# Recognition of a MobA-like transferase domain by a nanobody

The target is a MobA-like NTP transferase domain-containing protein from the Patescibacteria group. Its binding site spans several helices and loops, mixing nonpolar side chains with charged ones.

Target sequence: MNLASFPRIGVVILAAGKGTRMQSAIPKVMHELGGKPLIDHLVSHVEAAHVCEKPVVVVAADSNAVQEYLGERVVYVVQEHQRGTGDAVRVTESALRGAADHVVVLYGDMPFLSAESIRKLTDTHTQERNTLTFMTATTPDFDDWRSVFYAFGRVVRGASQNVKRVVELKDATETEKTIREVCTCYFCFDAEWLWSHLRLLSNSNAQGEYYLVDLVQMAIDEGERVGTVDVPLQEAVGINSKQDFDAVFHSLEVHYED

Starting nanobody: QVQLVESGGGLVQPGGSLRLSCAASGFIFKVAIMNWVRQPPGKGLEWVSGILPDGKYATYADSVEGRFTIIRDNDKKMVYLQMTSLKTEDTAVYYCARELLYFRGGEFTSEWVEGQGTQVTVSS

The two are predicted to dock like this:
């Protein structure tokens, strides 16, 4: 048995998205929830998880609002051109390769993800010796505020409960659309596998972008070990548009501040 | 297949009121964002109003806020647009539109389907 130590964990927070559906000039992650920017909520939970010294935050080249707010709490990497989530992670390679054994990827517009769930993700990834571990959430239905989860990819499992595929809503069969276990697209990767496979991503899709989630099927197709971590449904809520933003504030009044 | 059938358009004087209706079928109504968009004469489509799947949150274009109200009835699979204080610039073909979101790679994208439209004409 190797007595070396626990794996070194790098945490990447993607914060370069423009937030076009927010109808605002400021970066999406700088909009406030409960008096704090969305990104501050997530960074605070990463700090409380105690899995890394400082997360790496991927920011857009055309704004310094995130840097001005967070100061020295995090390390910054600039994504010069928004070519998708896979590209956003790729630009962190020089900061993390050789420094981290596992790479966690989170999104700055996911303010509700808890420190406990972050630790569960990293602990599960290490204990199961997974190449890739991702967060799932299971909704009891797609009613009311939970209707937002209908948009998420479905986790299709085999008889042994192994992940067979993650199927996006628009590609899902009618039966698959009824699956209530959804992929949140938050990951922990074996670092060397990640760096070598990011260059294999394709942008042959409607958006012309390199999507990190495409690595899941790649790992499955290669016979790699892919694990999952179930998180509380409320923690999987993201903020994407002005309408979503307003709905989240109403949900907070019902679920968190009442 | 998705069907959106608008009704309730017509000729109305400035300051008047109309209520548009949209009957929806062919999709799971309760998970869709429902919208009204309009096309004024000689212009492109412009967004008017949208309402989230649970019906609890609605948003409006600046030009109609305070005058128009969007409502949905998930049991009947209906969307309504109550228009008051109508102006001549509200003259347009009004379309009911279904917006489905899907989440890929940490971001939402949307797909839209519009109905056939209903004409609203505001003139004296």

Each chain is numbered sequentially, with no antibody numbering scheme. All structures and binding effects described here are computed, and none is measured.

## The long CDR3 loop and its surroundings

Round 1 applies L101G+F108E to the binder. Leu101 only grazes the target, while Phe108 rests against the target's Val148, Ala151, Phe152 and Asn240. With these edits, affinity will probably fall sharply. No reliable bound structure emerges, so the start remains the working design. A charge beside a mostly nonpolar patch is a plausible cause, although glycine may also loosen the loop.

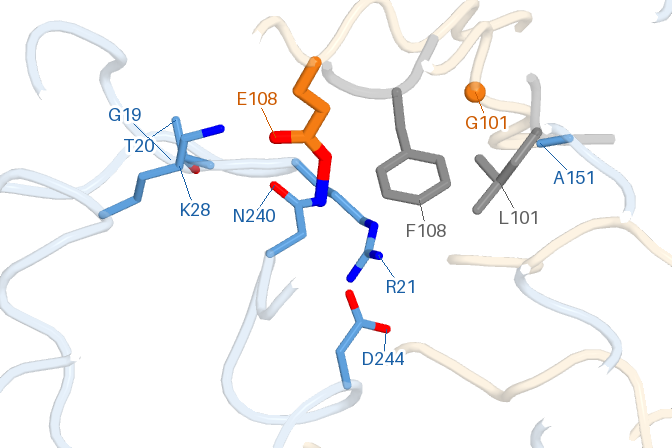
L101G+F108E near target Ala151, Asn240 and Asp244, with old side chains gray, new ones orange and target residues blue. Dashes in these pictures mark polar contacts in a single prediction; the discussion ignores those that don't recur across predictions.

Round 2 tries G105E+G106S, replacing two glycines that lightly brush the target's Tyr107 and Cys185, among others. The binder is predicted to hold the target less firmly. Its Glu105 hydrogen-bonds to target Thr85 and the backbone of Leu212 and Val213, and its Ser106 meets target Tyr107, but the binder shifts position. Making room for side chains here may cost more than the new bonds repay.

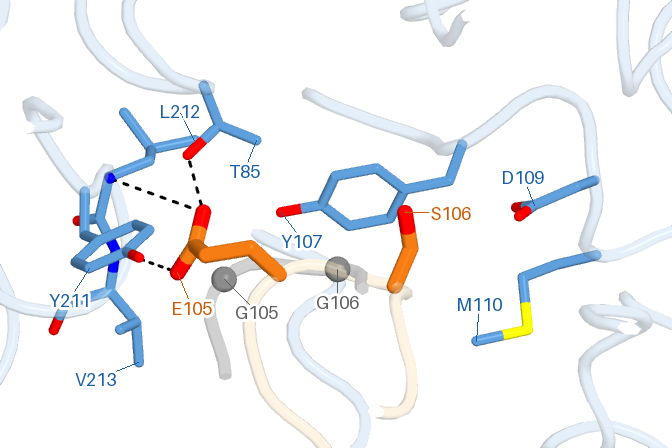
G105E+G106S beside target Thr85, Tyr107, Leu212 and Val213.

Round 3 combines G50A+E99L+Y102T. Binder Gly50 skims target Gln243, Glu99 forms a salt bridge with target Arg21, and Tyr102 lies against target Leu169 and Lys170. The prediction classes this mutant as strongly affinity-reducing. The binder cannot be placed with confidence. Losing the charge pair or the aromatic packing could be responsible, but the three effects cannot be separated.

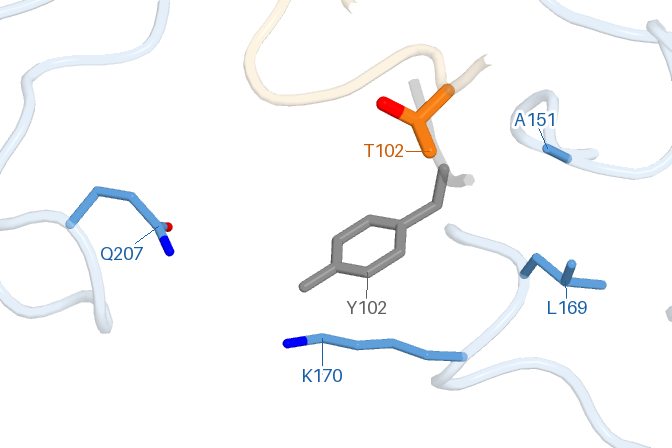
Y102T beside target Leu169 and Lys170.

Round 4 makes F108M+T109E. Binder Phe108 covers the patch around target Ala151, while Thr109 has no lasting partner. After this change, affinity will probably increase, and both edits enter the working design. Met108 keeps only target Ala151 and Asn240. Elsewhere, binder Leu100 reaches target Tyr150, Arg104 pairs with target Asp171, and the Gly105 backbone bonds to target Glu168. The gain may come from the loop settling differently.

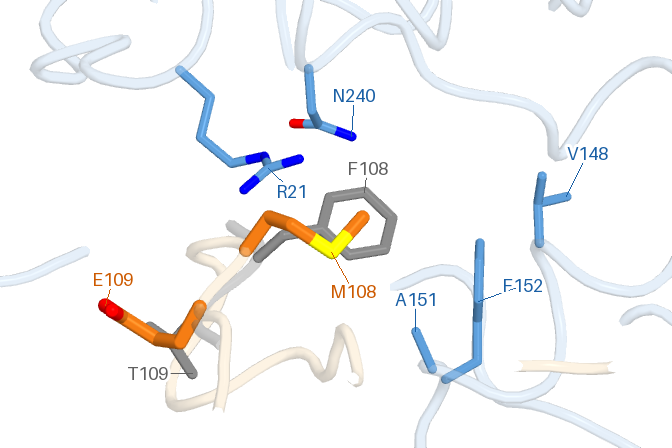
F108M+T109E with target Val148, Ala151, Phe152 and Asn240.

## CDR1 and CDR2 alongside the long loop

Round 5 tests L52G+M108F+E111D. Binder Leu52 leans on target Ala247, Met108 touches target Ala151 and Asn240, and Glu111 pairs with target Lys170. With these edits, the modelled grip weakens, and they are dropped. Phe108 regains target Phe152, but Gly52 hardly reaches the target and Asp111 has no steady contact. Shortening these two side chains probably sacrifices useful packing and charge pairing.

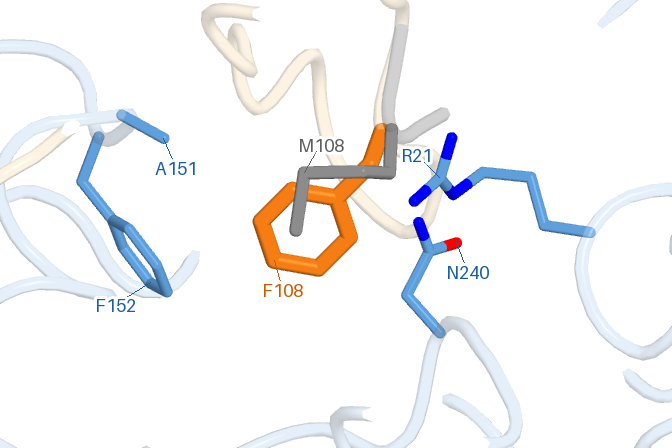
M108F near target Ala151, Phe152 and Asn240.

Round 6 introduces Y57F+F103Y+M108F. Binder Tyr57 hydrogen-bonds to target Asp246, and Met108 sits as before. Phe103 contacts target Ala151 and Phe152, with a backbone-to-backbone hydrogen bond to the former. This mutant is computed to be affinity-enhancing and becomes the working design.

Phe57 gives up its predecessor's hydrogen bond and spreads across target Asp246, Ala247 and His250. Tyr103 keeps the backbone bond and adds target Met110 and Cys185, while Phe108 recovers its original patch. Broader aromatic packing is a likely explanation, though no edit earns the credit alone, and M108F also appears in the preceding loss.

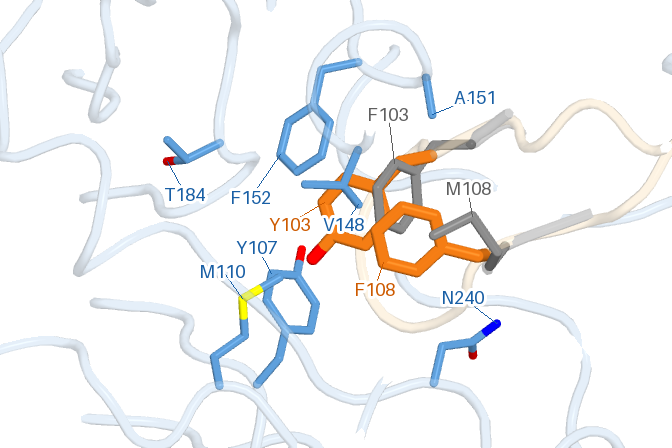
F103Y+M108F among target Met110, Val148, Ala151 and Phe152.

Round 7 makes V31F+L52R. Binder Val31 touches target Tyr150, and Leu52 now rests on target Gln243. In this case, affinity will probably decrease. Phe31 adds target Phe142, and Arg52 bonds to target Ser147 and pairs with target Asp244, but binder Ile28 loses target Tyr150. The larger ring may displace its neighbor, and stripping water from arginine may offset the salt bridge.

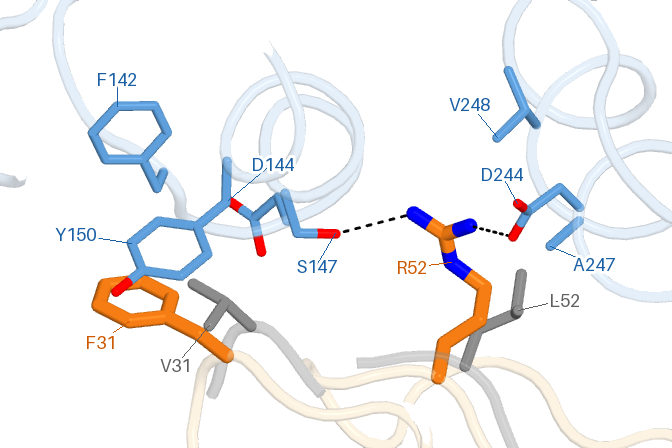
V31F+L52R with target Phe142, Ser147, Tyr150 and Asp244.

Round 8 tries A32M+P53W+K56P. Of these binder residues, only Pro53 has a steady partner, target Ser147. The binder is expected to hold about as firmly as before, so the working design stays. Trp53 covers target Trp145, Ser147 and Val148, while Met32 and Pro56 make no lasting contact. Either the extra packing is worth little here or the companion edits cancel it.

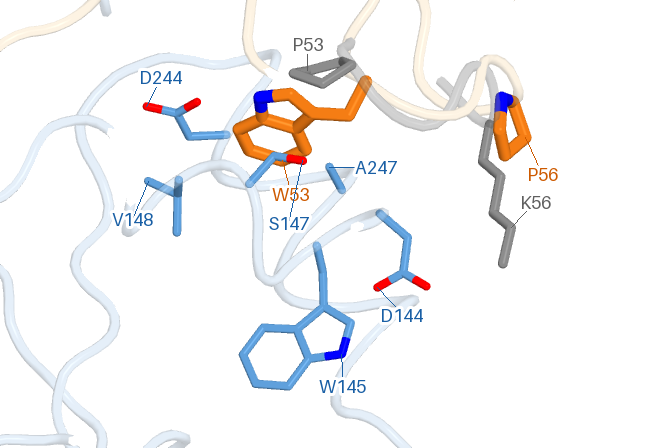
P53W+K56P near target Trp145, Ser147 and Val148.

Round 9 tests P53W+G55N. Binder Pro53 again starts on target Ser147, and Gly55 has no regular contact. With this pair, affinity will probably rise, and both edits are carried forward. Trp53 now lies against target Asp144, Trp145 and Ala247, and the binder's Phe57 backbone gains a bond to target Gln243. The broad indole may help by spanning two stretches of the target. Asn55 finds no steady partner but could influence the loop's shape.

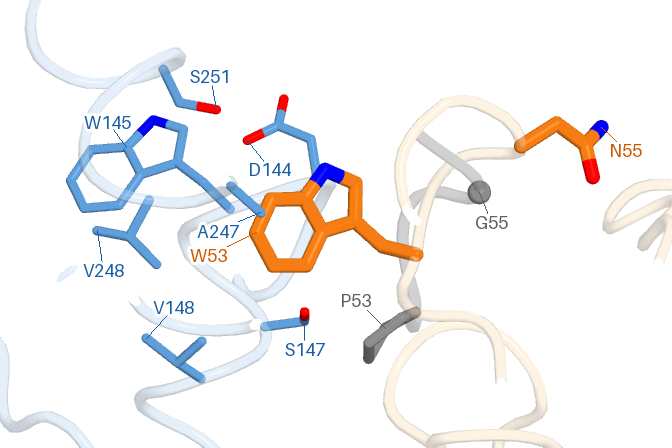
P53W+G55N beside target Asp144, Trp145 and Ala247.

## The patch around target Ala151 and neighboring contacts

Round 10 applies W53P+Y103F. Binder Trp53 has the contacts just described, and Tyr103 nestles among target Met110, Ala151, Phe152 and Cys185. The binder is predicted to hold far less firmly. Pro53 returns to target Ser147, while Phe103 keeps all of tyrosine's partners, and binder Glu107 loses a bond to the backbone of target Lys18. Lost tryptophan packing is the most visible explanation, but the tyrosine hydroxyl may matter in a way the contacts do not reveal.

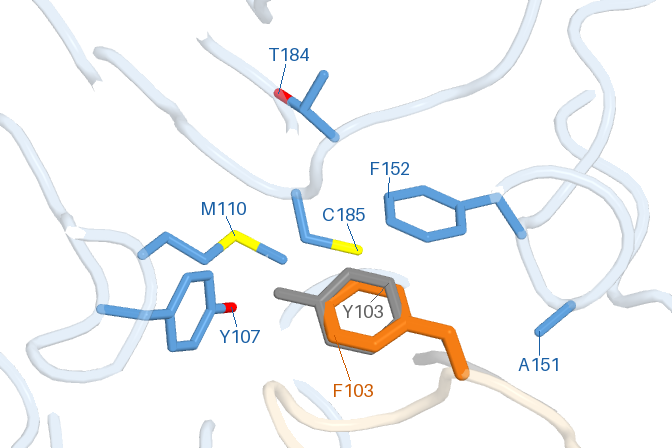
Y103F among target Met110, Ala151, Phe152 and Cys185.

Round 11 makes V31L+Y103R. Binder Val31 touches target Ser147 and Tyr150, and Tyr103 occupies its usual patch. By prediction, the mutant is strongly affinity-reducing. Arg103 keeps the backbone bond but loses target Cys185, and its charge probably suits this nonpolar setting poorly. Leu31 adds target Phe142 while binder Ile28 loses target Tyr150, echoing round 7 and again suggesting crowding.

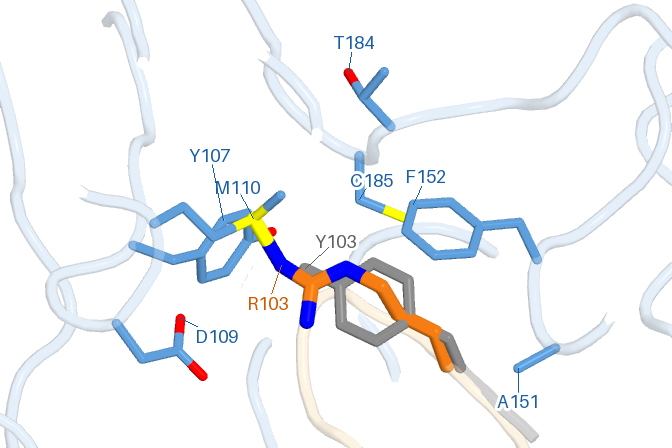
Y103R near target Met110, Ala151, Phe152 and Cys185.

Round 12 tries E99W+S110R. Binder Glu99 pairs with target Arg21, which binder Ser110 only brushes. Given these edits, affinity will probably drop steeply. Trp99 has no stable contact, and Arg110 presses against target Arg21. An attraction has apparently been exchanged for a repulsion. Binder Glu107 also loses its bonds to the backbone of target Lys18 and Gly19.

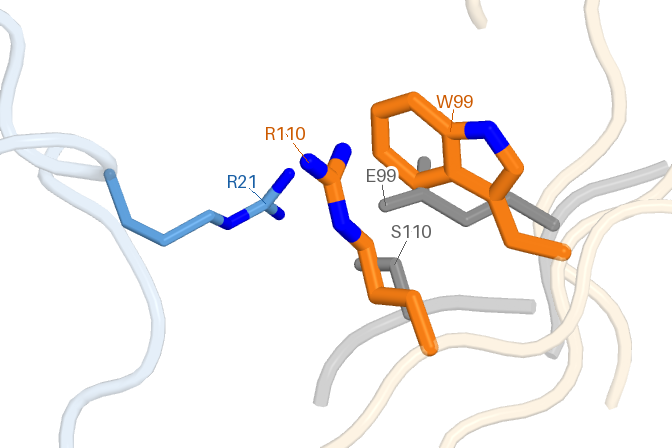
E99W+S110R beside target Arg21.

Round 13 combines Y103W+G105I. Binder Tyr103 sits against target Met110 and its neighbors, while Gly105 skims target Thr85, Tyr107 and Cys185. The computed hold on the target is much weaker. No trustworthy bound arrangement appears, so contacts offer no explanation, though two enlarged residues may overfill the space.

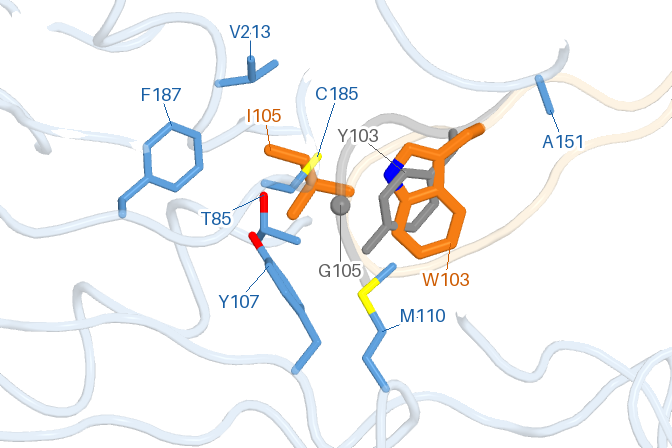
Y103W+G105I with target Thr85, Tyr107, Met110 and Cys185.

Round 14 tests Y103W+G106M. Binder Tyr103 starts in the same place, and Gly106 lightly meets target Lys28, Thr85, Tyr107 and Asp109. The predicted classification is affinity-reducing. Trp103 keeps the backbone bond but loses target Cys185. Met106 reaches target Leu14 and Gly17, and its backbone bonds to target Lys28. As in round 2, new contacts seem not to compensate for replacing a glycine, although tryptophan may share the blame.

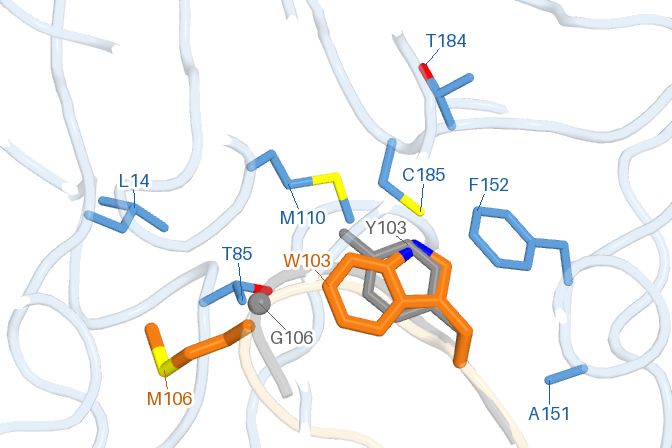
Y103W+G106M near target Leu14, Met110, Phe152 and Cys185.

## The interface as a whole

The best design is the working design from round 9, which differs from the start by P53W+G55N+Y57F+F103Y+T109E. It is predicted to bind far better than the start, and its interface is modelled with confidence.

Final sequence: QVQLVESGGGLVQPGGSLRLSCAASGFIFKVAIMNWVRQPPGKGLEWVSGILWDNKFATYADSVEGRFTIIRDNDKKMVYLQMTSLKTEDTAVYYCARELLYYRGGEFESEWVEGQGTQVTVSS

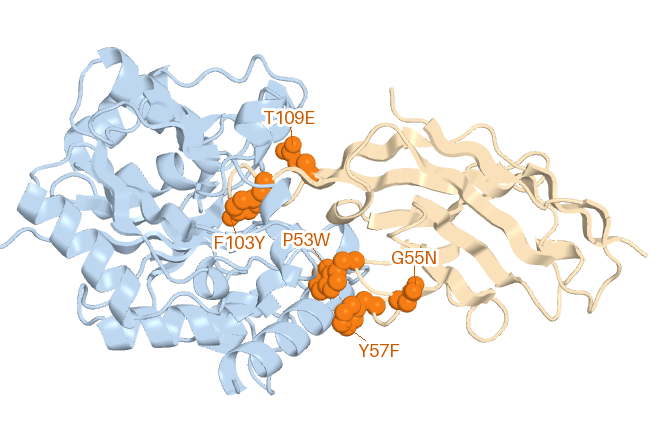
The final complex, with the target pale blue, the binder pale orange and side chains that differ from the start as orange spheres.

The predictions favor aromatic packing in two places. Binder Tyr103 and Phe108 share the patch at target Ala151 and Phe152, where position 103 also makes a backbone bond; methionine at 108 appears workable too. Binder Trp53, accompanied by Asn55, spans target Trp145 and Ala247, with binder Phe57 alongside on target His250.

Around these, the favored binder keeps Ile28 and a compact Val31 on target Tyr150, and Tyr102 on target Leu169 and Lys170. It pairs Glu99 with target Arg21, Glu107 with target Lys28, and Lys30 with target Asp143, while its Glu109 hydrogen-bonds to target Tyr211.

The predictions disfavor designs that put charge at binder positions 103 or 108, use tryptophan at 103, enlarge Val31, replace Gly105 or Gly106, swap Leu52 for glycine or arginine, or remove Glu99. Because every round changes several residues, these preferences are inferred from combinations. Additional contacts alone are a poor guide to predicted affinity, especially when they disturb those already in place.